Minibinder design against a Paracoccaceae bacterium Hpt domain

The starting design was an 89-residue minibinder that laid its first and third helices against the target, an Hpt domain-containing protein from Paracoccaceae bacterium.

Target sequence: MISWKRMDELRAELGDDDFEEVVGLFLDEVEGALQRLAATQSASALQEDLHALRGSALNLGMQQLATLCREAETMLERGDPGLPDIAPIAAAFDASRTLLAENRLIATG

Starting design: SSAAALIYLNASRDFLLRAARRGLFTSEEVMEILEEFEEEVEEFMEEEGVEFGGEEEEEHLRELMDRFFRRYRRVRRRRRAEAEEEEEQ

Modelled complex:
Amino acid sequence: MISWKRMDELRAELGDDDFEEVVGLFLDEVEGALQRLAATQSASALQEDLHALRGSALNLGMQQLATLCREAETMLERGDPGLPDIAPIAAAFDASRTLLAENRLIATG
Amino acid sequence: SSAAALIYLNASRDFLLRAARRGLFTSEEVMEILEEFEEEVEEFMEEEGVEFGGEEEEEHLRELMDRFFRRYRRVRRRRRAEAEEEEEQ
């Protein structure tokens, strides 16, 4: 789900205030991207949004989220009929955000 | 691959522009961080020809981002040090 080793290393490197700042900015970015994905009906636009979301997930060490984005991108690249299901991607983000809040890495919402 | 590295570069630019809109960086500081990061992305794309997908590509891209966050921290700490100096005067 989340690379906790990576999170601890980043926190030690950035300091508590900078770490919370960085994580908060990326969480806002991911949430905006998820809202765009939910509204997207174009395969090409969906592919661009998934690329961006995967980049943000990798920046934060959200490994499950990044994997699900890669799988959705692969489905679109193969030309499979239909569009990938975004619900698991949103669920993985919500689970990751909950874990971060439970471990006091972000404010509880 | 080159596509994955460009995704990281674009995501990092968007992240820094968002931070600048919140007053965390000046435009000059954003350019300082991006200029160095863009050079590393270009070297990454030239040296490895890394193919998209898989765990190995994700590990290499994560290492690239570690250096990005170290630059982020350096600039942020410098800005704080300047603010402390002003308060002491």
């Amino acid at each position: 789900m989340i690379s906790w080793k990576r999170m601890d290393e980043l926190r030690a490197e950035l300091g508590d205030d900078d770490f919370e700042e960085v994580v908060g900015l990326f969480l806002d970015e991911v949430e905006g991207a998820l809202q765009r994905l939910a509204a997207t009906q174009s395969a090409s636009a969906l592919q661009e949004d998934l690329h961006a979301l995967r980049g943000s997930a990798l920046n934060l060490g959200m490994q499950q989220l990044a994997t699900l984005c890669r799988e959705a991108e692969t489905m679109l690249e193969r030309g499979d009929p239909g569009l990938p299901d975004i619900a698991p991607i949103a669920a993985a983000f919500d689970a990751s955000r909950t874990l971060l809040a439970e471990n006091r890495l972000i404010a509880t919402g | 691959s080159s596509a994955a590295a460009l995704i990281y570069l674009n995501a990092s630019r968007d992240f820094l522009l968002r931070a600048a809109r919140r007053g965390l960086f000046t435009s000059e500081e954003v350019m300082e961080i991006l200029e160095e990061f863009e050079e590393e992305v270009e070297e990454f794309m030239e040296e490895e020809g890394v193919e998209f997908g898989g765990e190995e590509e994700e590990e290499h891209l994560r290492e690239l981002m570690d250096r990005f966050f170290r630059r982020y921290r350096r600039v942020r700490r410098r800005r704080r040090a300047e603010a402390e100096e002003e308060e002491e005067q």

Binder Phe15 and Phe69 rested on a hydrophobic patch formed by target Leu10, Val22, Leu25 and Phe26. Around it, binder arginines paired with target Glu13, Asp18, Glu21 and Asp28, while binder Ile7 and Tyr8 lay against target His51 and Gly55. All structures and outcomes here were computed, and none was tested by experiment.

Round 1. R76Y ranked worse than the starting design. Binder Arg76, in helix 3, had formed a salt bridge with target Glu21, and the variant could not be placed reliably. Tyrosine lacks the positive charge, which probably mattered beside this acid.

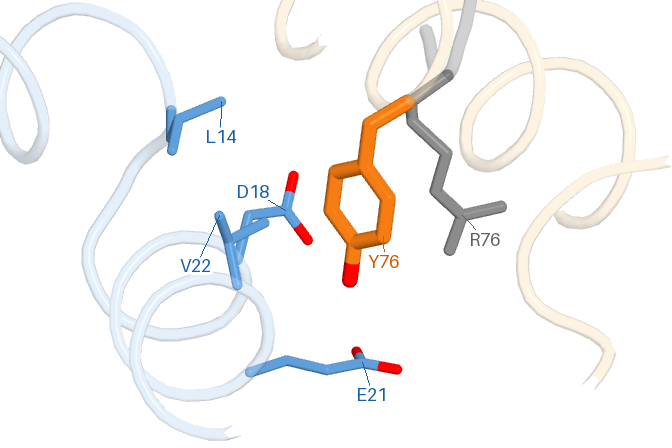
R76Y near target Asp18 and Glu21, with the old side chain gray, the new one orange and target residues blue. Here and below, any dashes link polar atoms that lie close in one sampled model; the description keeps to bonds found in a majority of the models.

Round 2. F15W, F69G and Y72E together were a predicted loss. Both binder phenylalanines had covered the hydrophobic patch, and binder Tyr72 had hydrogen-bonded to target Glu21. No dependable pose emerged. Added bulk, a cavity or an acid facing an acid could each have been responsible.

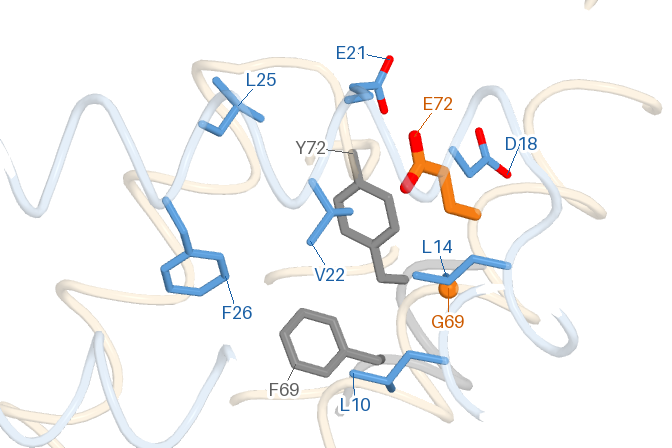
F69G and Y72E, overlaid on the earlier pose, near target Leu10, Glu21, Val22 and Phe26.

Round 3. R76F was predicted to bind more weakly, and its placement was uncertain. Like tyrosine, phenylalanine cannot replace the salt bridge to target Glu21, so both results suggested that this position favored a positive charge over a ring.

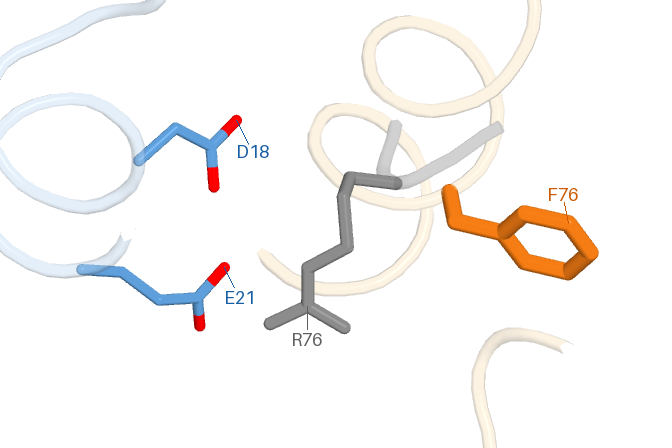
R76F, overlaid on the earlier pose, near target Asp18 and Glu21.

Round 4. R62K, F69Y and R73Q ranked worse. In helix 3, Arg62 had sat near the like-charged target Arg6, and Arg73 had hydrogen-bonded to the backbone of target Glu13. The variant had no trustworthy pose. Burying a hydroxyl at binder position 69 or shortening residue 73 may have been costly.

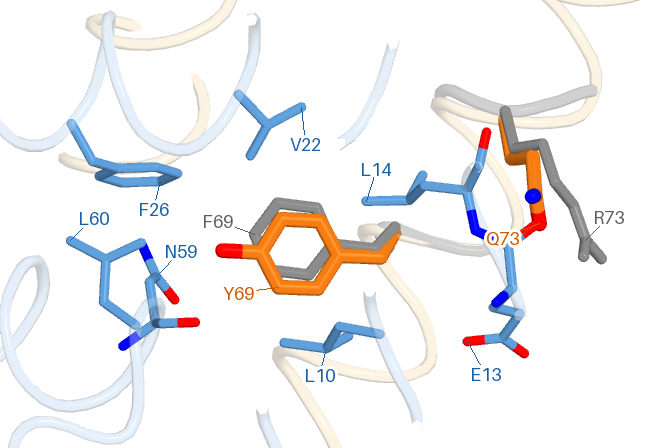
F69Y and R73Q, overlaid on the earlier pose, near target Glu13, Leu14 and Phe26.

Round 5. R18K, L24V and E58L brought a predicted loss. Binder Arg18 had lain against target Leu25 and Glu29, and loop residue Leu24 against target Glu21. Binder Glu58 had paired with target Arg54 and Arg70, which leucine cannot do. With the pose unresolved, the cause stayed open.

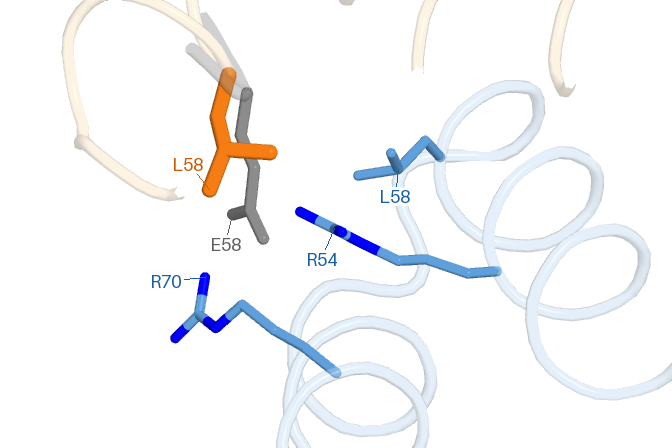
E58L, overlaid on the earlier pose, near target Arg54, Leu58 and Arg70.

Round 6. F15M, L24Y and R77F ranked worse. Methionine removed the binder's ring from target Val22, Leu25 and Phe26, tyrosine enlarged the loop residue beside target Glu21, and binder Arg77 had only grazed target Asp18 and its neighbors. No reliable model showed which mattered.

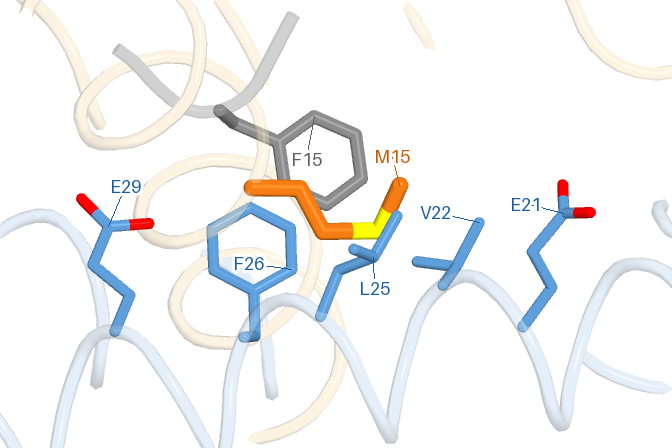
F15M, overlaid on the earlier pose, near target Val22, Leu25 and Phe26.

Round 7. With E58R, R62K and R70K, the design was predicted to bind more weakly. The pose was uncertain, but reversing the charge at binder position 58 plausibly turned attraction to target Arg54 and Arg70 into repulsion. The binder's own Arg70, which had paired with target Glu13, also changed.

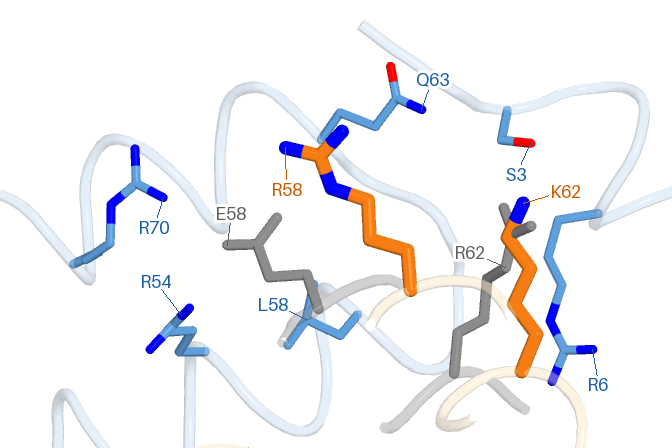
R62K and E58R near target Arg6, Arg54 and Arg70.

Round 8. T26S and V50E ranked about the same, and the starting design remained the current lead. Both binder positions lay in loops, without lasting target contact before or after. Elsewhere, binder Arg18 gained a salt bridge to target Glu29, and binder Glu58 left target Leu58.

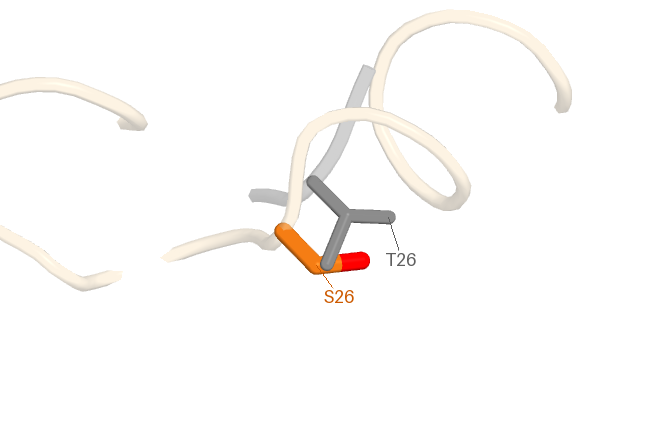
T26S, with no target residue close enough to draw.

Round 9. F15Y, F52W and R70K were a predicted loss. Binder Phe52 was a loop residue clear of the target, so the edits facing the hydrophobic patch and target Glu13 were likelier causes, although no convincing pose was found.

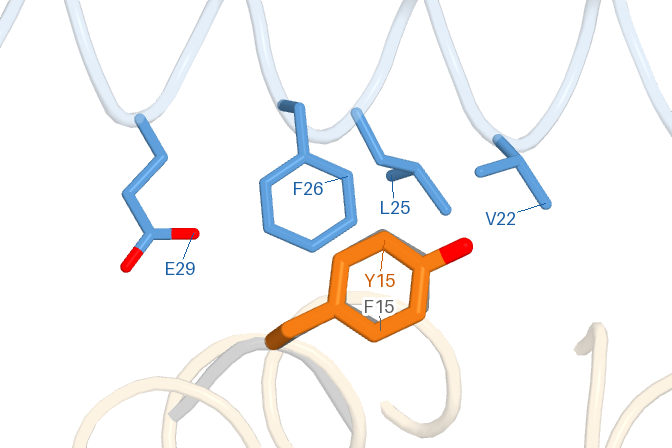
F15Y, overlaid on the earlier pose, near target Val22, Leu25 and Phe26.

Round 10. D14L ranked better and became the current lead. Binder Asp14, in helix 1, had made no lasting contact, whereas leucine brushed target Glu29 and Ala52. Binder Glu58 and Arg62 lost some packing. So light a touch explained little, but removing a negative charge near Glu29 may have helped, as may leucine's preference for helices.

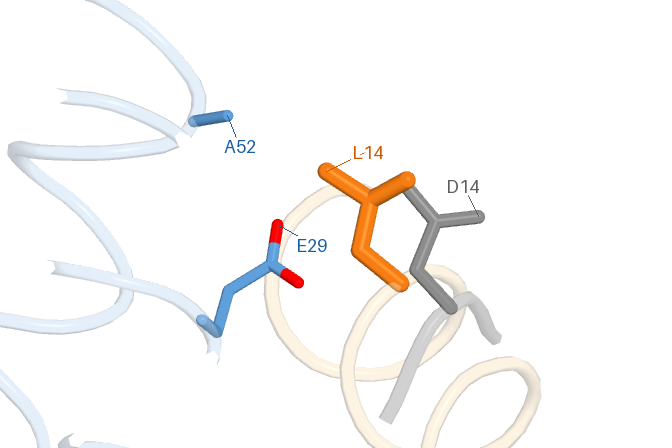
D14L near target Glu29 and Ala52.

Round 11. I7A, A11P and Y72Q ranked far worse than the current lead. Binder Ile7 had rested on target His51 and Arg54, Ala11 on target Gly55, and Tyr72 on target Val22. The variant could not be positioned with confidence. Proline breaks helical hydrogen bonding and may have distorted helix 1, though it was not tested alone.

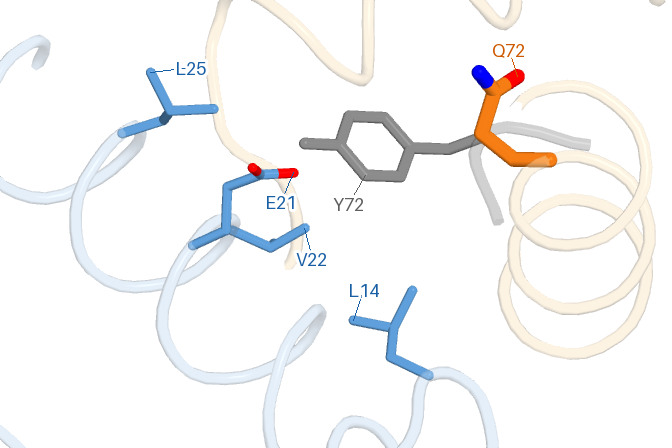
Y72Q, overlaid on the earlier pose, near target Glu21 and Val22.

Round 12. R22K and D66N gave a predicted gain and were carried forward. Binder Lys22 kept arginine's packing on target Leu25 and its salt bridge to target Asp28. Binder Asn66 traded a salt bridge with target Arg6 for a hydrogen bond and settled against target Glu13. A neutral amide may have suited a spot between opposite charges, but the edits were not separated.

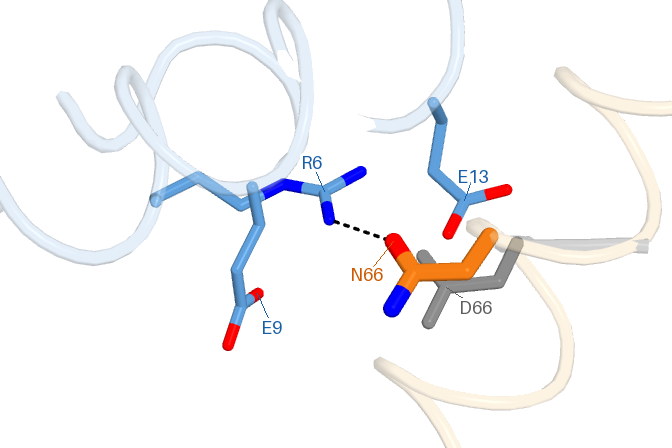
D66N near target Arg6, Glu9 and Glu13.

Round 13. A3E and Y8F ranked worse. Binder position 3 stayed clear of the target. Binder Tyr8 had nestled against target Leu58 and Asn59, which phenylalanine only skimmed, and binder Asn10 and Leu14 lost packing on target His51 and Ala52, respectively. Helix 1 appeared to sit more loosely.

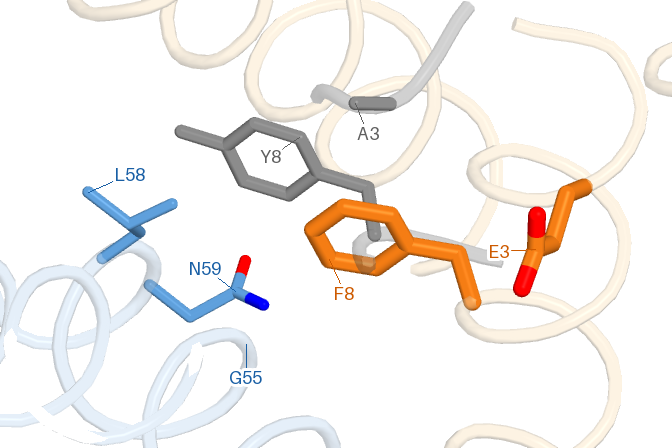
Y8F and A3E, with target Gly55, Leu58 and Asn59.

Round 14. Y8F alone was also a predicted loss. The ring kept target Asn59 but lost Leu58, although binder Met65 gained packing on Asn59. The hydroxyl therefore seemed useful, perhaps for its extra reach, since no hydrogen bond accounted for it.

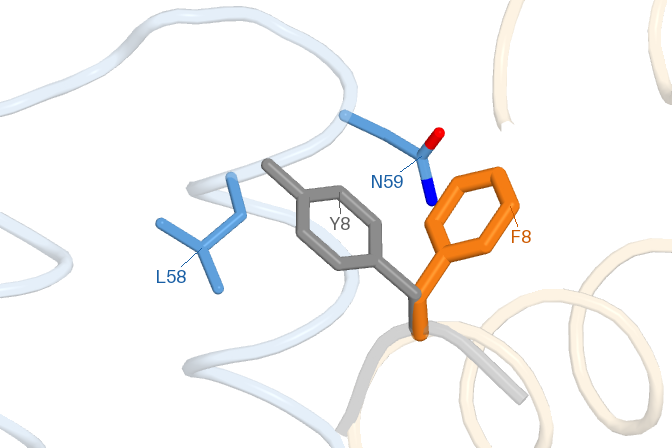
Y8F near target Leu58 and Asn59.

Round 15. A19L, R62Q and R77S ranked far worse. Binder Ala19 and Arg77 had lightly touched target Leu25 and Asp18, respectively, and binder Arg62 had leaned on target Arg6. Leucine may have crowded the end of helix 1, but without a credible pose this was conjecture.

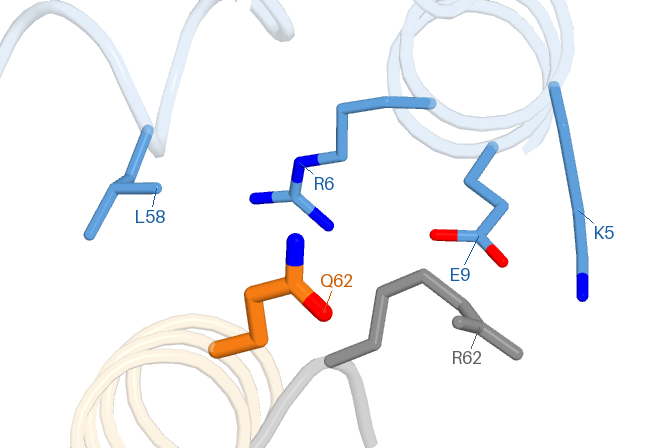
R62Q near target Arg6, Glu9 and Leu58.

Round 16. A3N, I7S and R62Q were predicted to bind more tightly, giving a new current lead. Where binder Ile7 had only packed, Ser7 hydrogen-bonded with target His51 through side chain and backbone, and binder Asn3 came within reach of target His51 and Arg54. Binder Asn10 shifted from target His51 to Ala52 and binder Ala11 met target Ser56, while binder Leu14 and Asn66 lost some packing. The smaller serine may have let helix 1 settle closer. Binder Gln62 removed a like charge beside target Arg6, and its presence here suggested that it alone had not caused the previous loss.

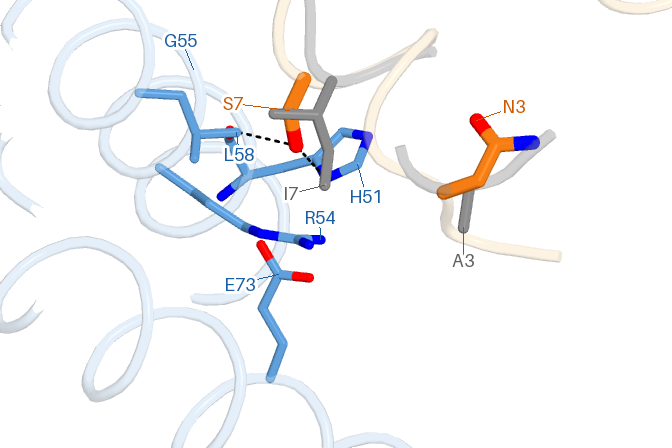
I7S and A3N near target His51 and Arg54.

Round 17. F15Y and R70K produced a large predicted loss. Binder Tyr15 kept target Val22 and Leu25 but lost Phe26, and binder Lys70 still touched target Glu13 but no longer formed the salt bridge. A hydroxyl on the nonpolar patch and a shorter basic side chain could both have contributed.

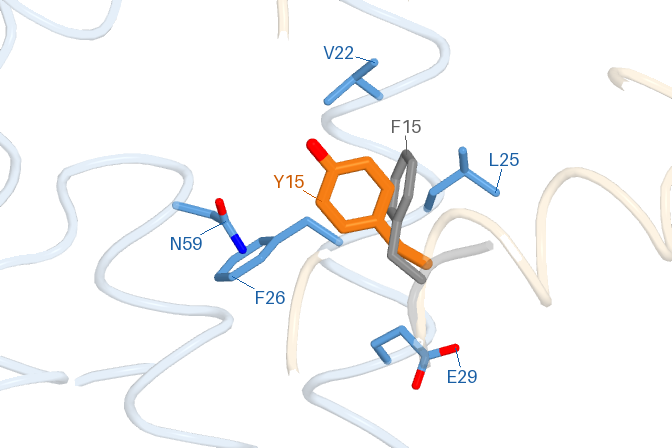
F15Y near target Val22, Leu25 and Phe26.

Round 18. A4L, N10D and L24I ranked better and were kept. Binder Leu4 grazed target Leu58 as well as Arg54, Asp10 stayed on target Ala52, and Ile24 kept target Glu21 and Leu25. Binder Asn66 regained target Glu13, and binder Ala19 lost target Leu25. Binder Arg18 no longer sat near target Arg36, possibly easing repulsion, but these small shifts did not clearly explain the gain.

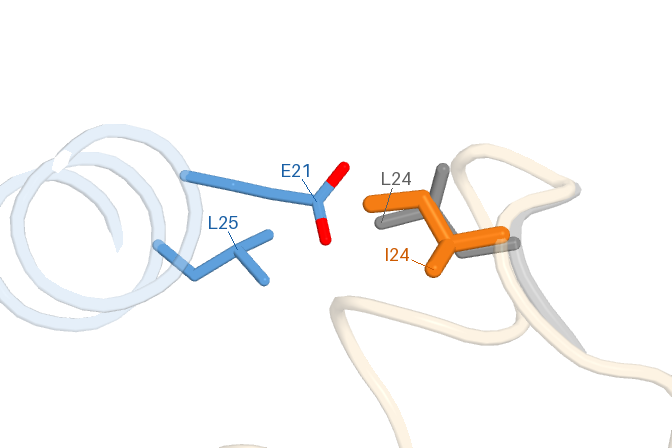
L24I near target Glu21 and Leu25.

That design was the best overall and ranked far better than the start, with a confidently predicted interface. It carried A3N, A4L, I7S, N10D, D14L, R22K, L24I, R62Q and D66N.

Final design: SSNLALSYLDASRLFLLRAARKGIFTSEEVMEILEEFEEEVEEFMEEEGVEFGGEEEEEHLQELMNRFFRRYRRVRRRRRAEAEEEEEQ

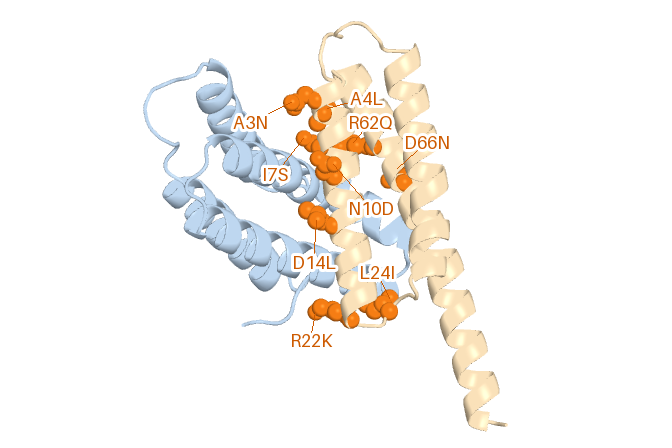
The final complex, with the target pale blue, the binder pale orange and side chains changed from the start as orange spheres.

The predictions favored a nonpolar center, with binder Phe15 and Phe69 covering the patch around target Val22 and Phe26 and binder Tyr72 alongside. Every variant altering them ranked worse, though always with other edits. Around that center they favored positive charges facing the target's acids: binder Arg18 with Glu29, Lys22 with Asp28, Arg70 with Glu13, Arg80 with Asp18 and, on the clearest evidence, Arg76 with Glu21.

On helix 1, single edits supported tyrosine over phenylalanine at position 8 and leucine over aspartate at 14. Grouped edits pointed to small polar residues at binder positions 3 and 7 against target His51, and neutral amides at 62 and 66 near target Arg6. The predictions argued against aromatic rings at binder position 76 and, less firmly, against proline within helix 1, hydroxyls on the hydrophobic patch and loss of the acid at binder position 58.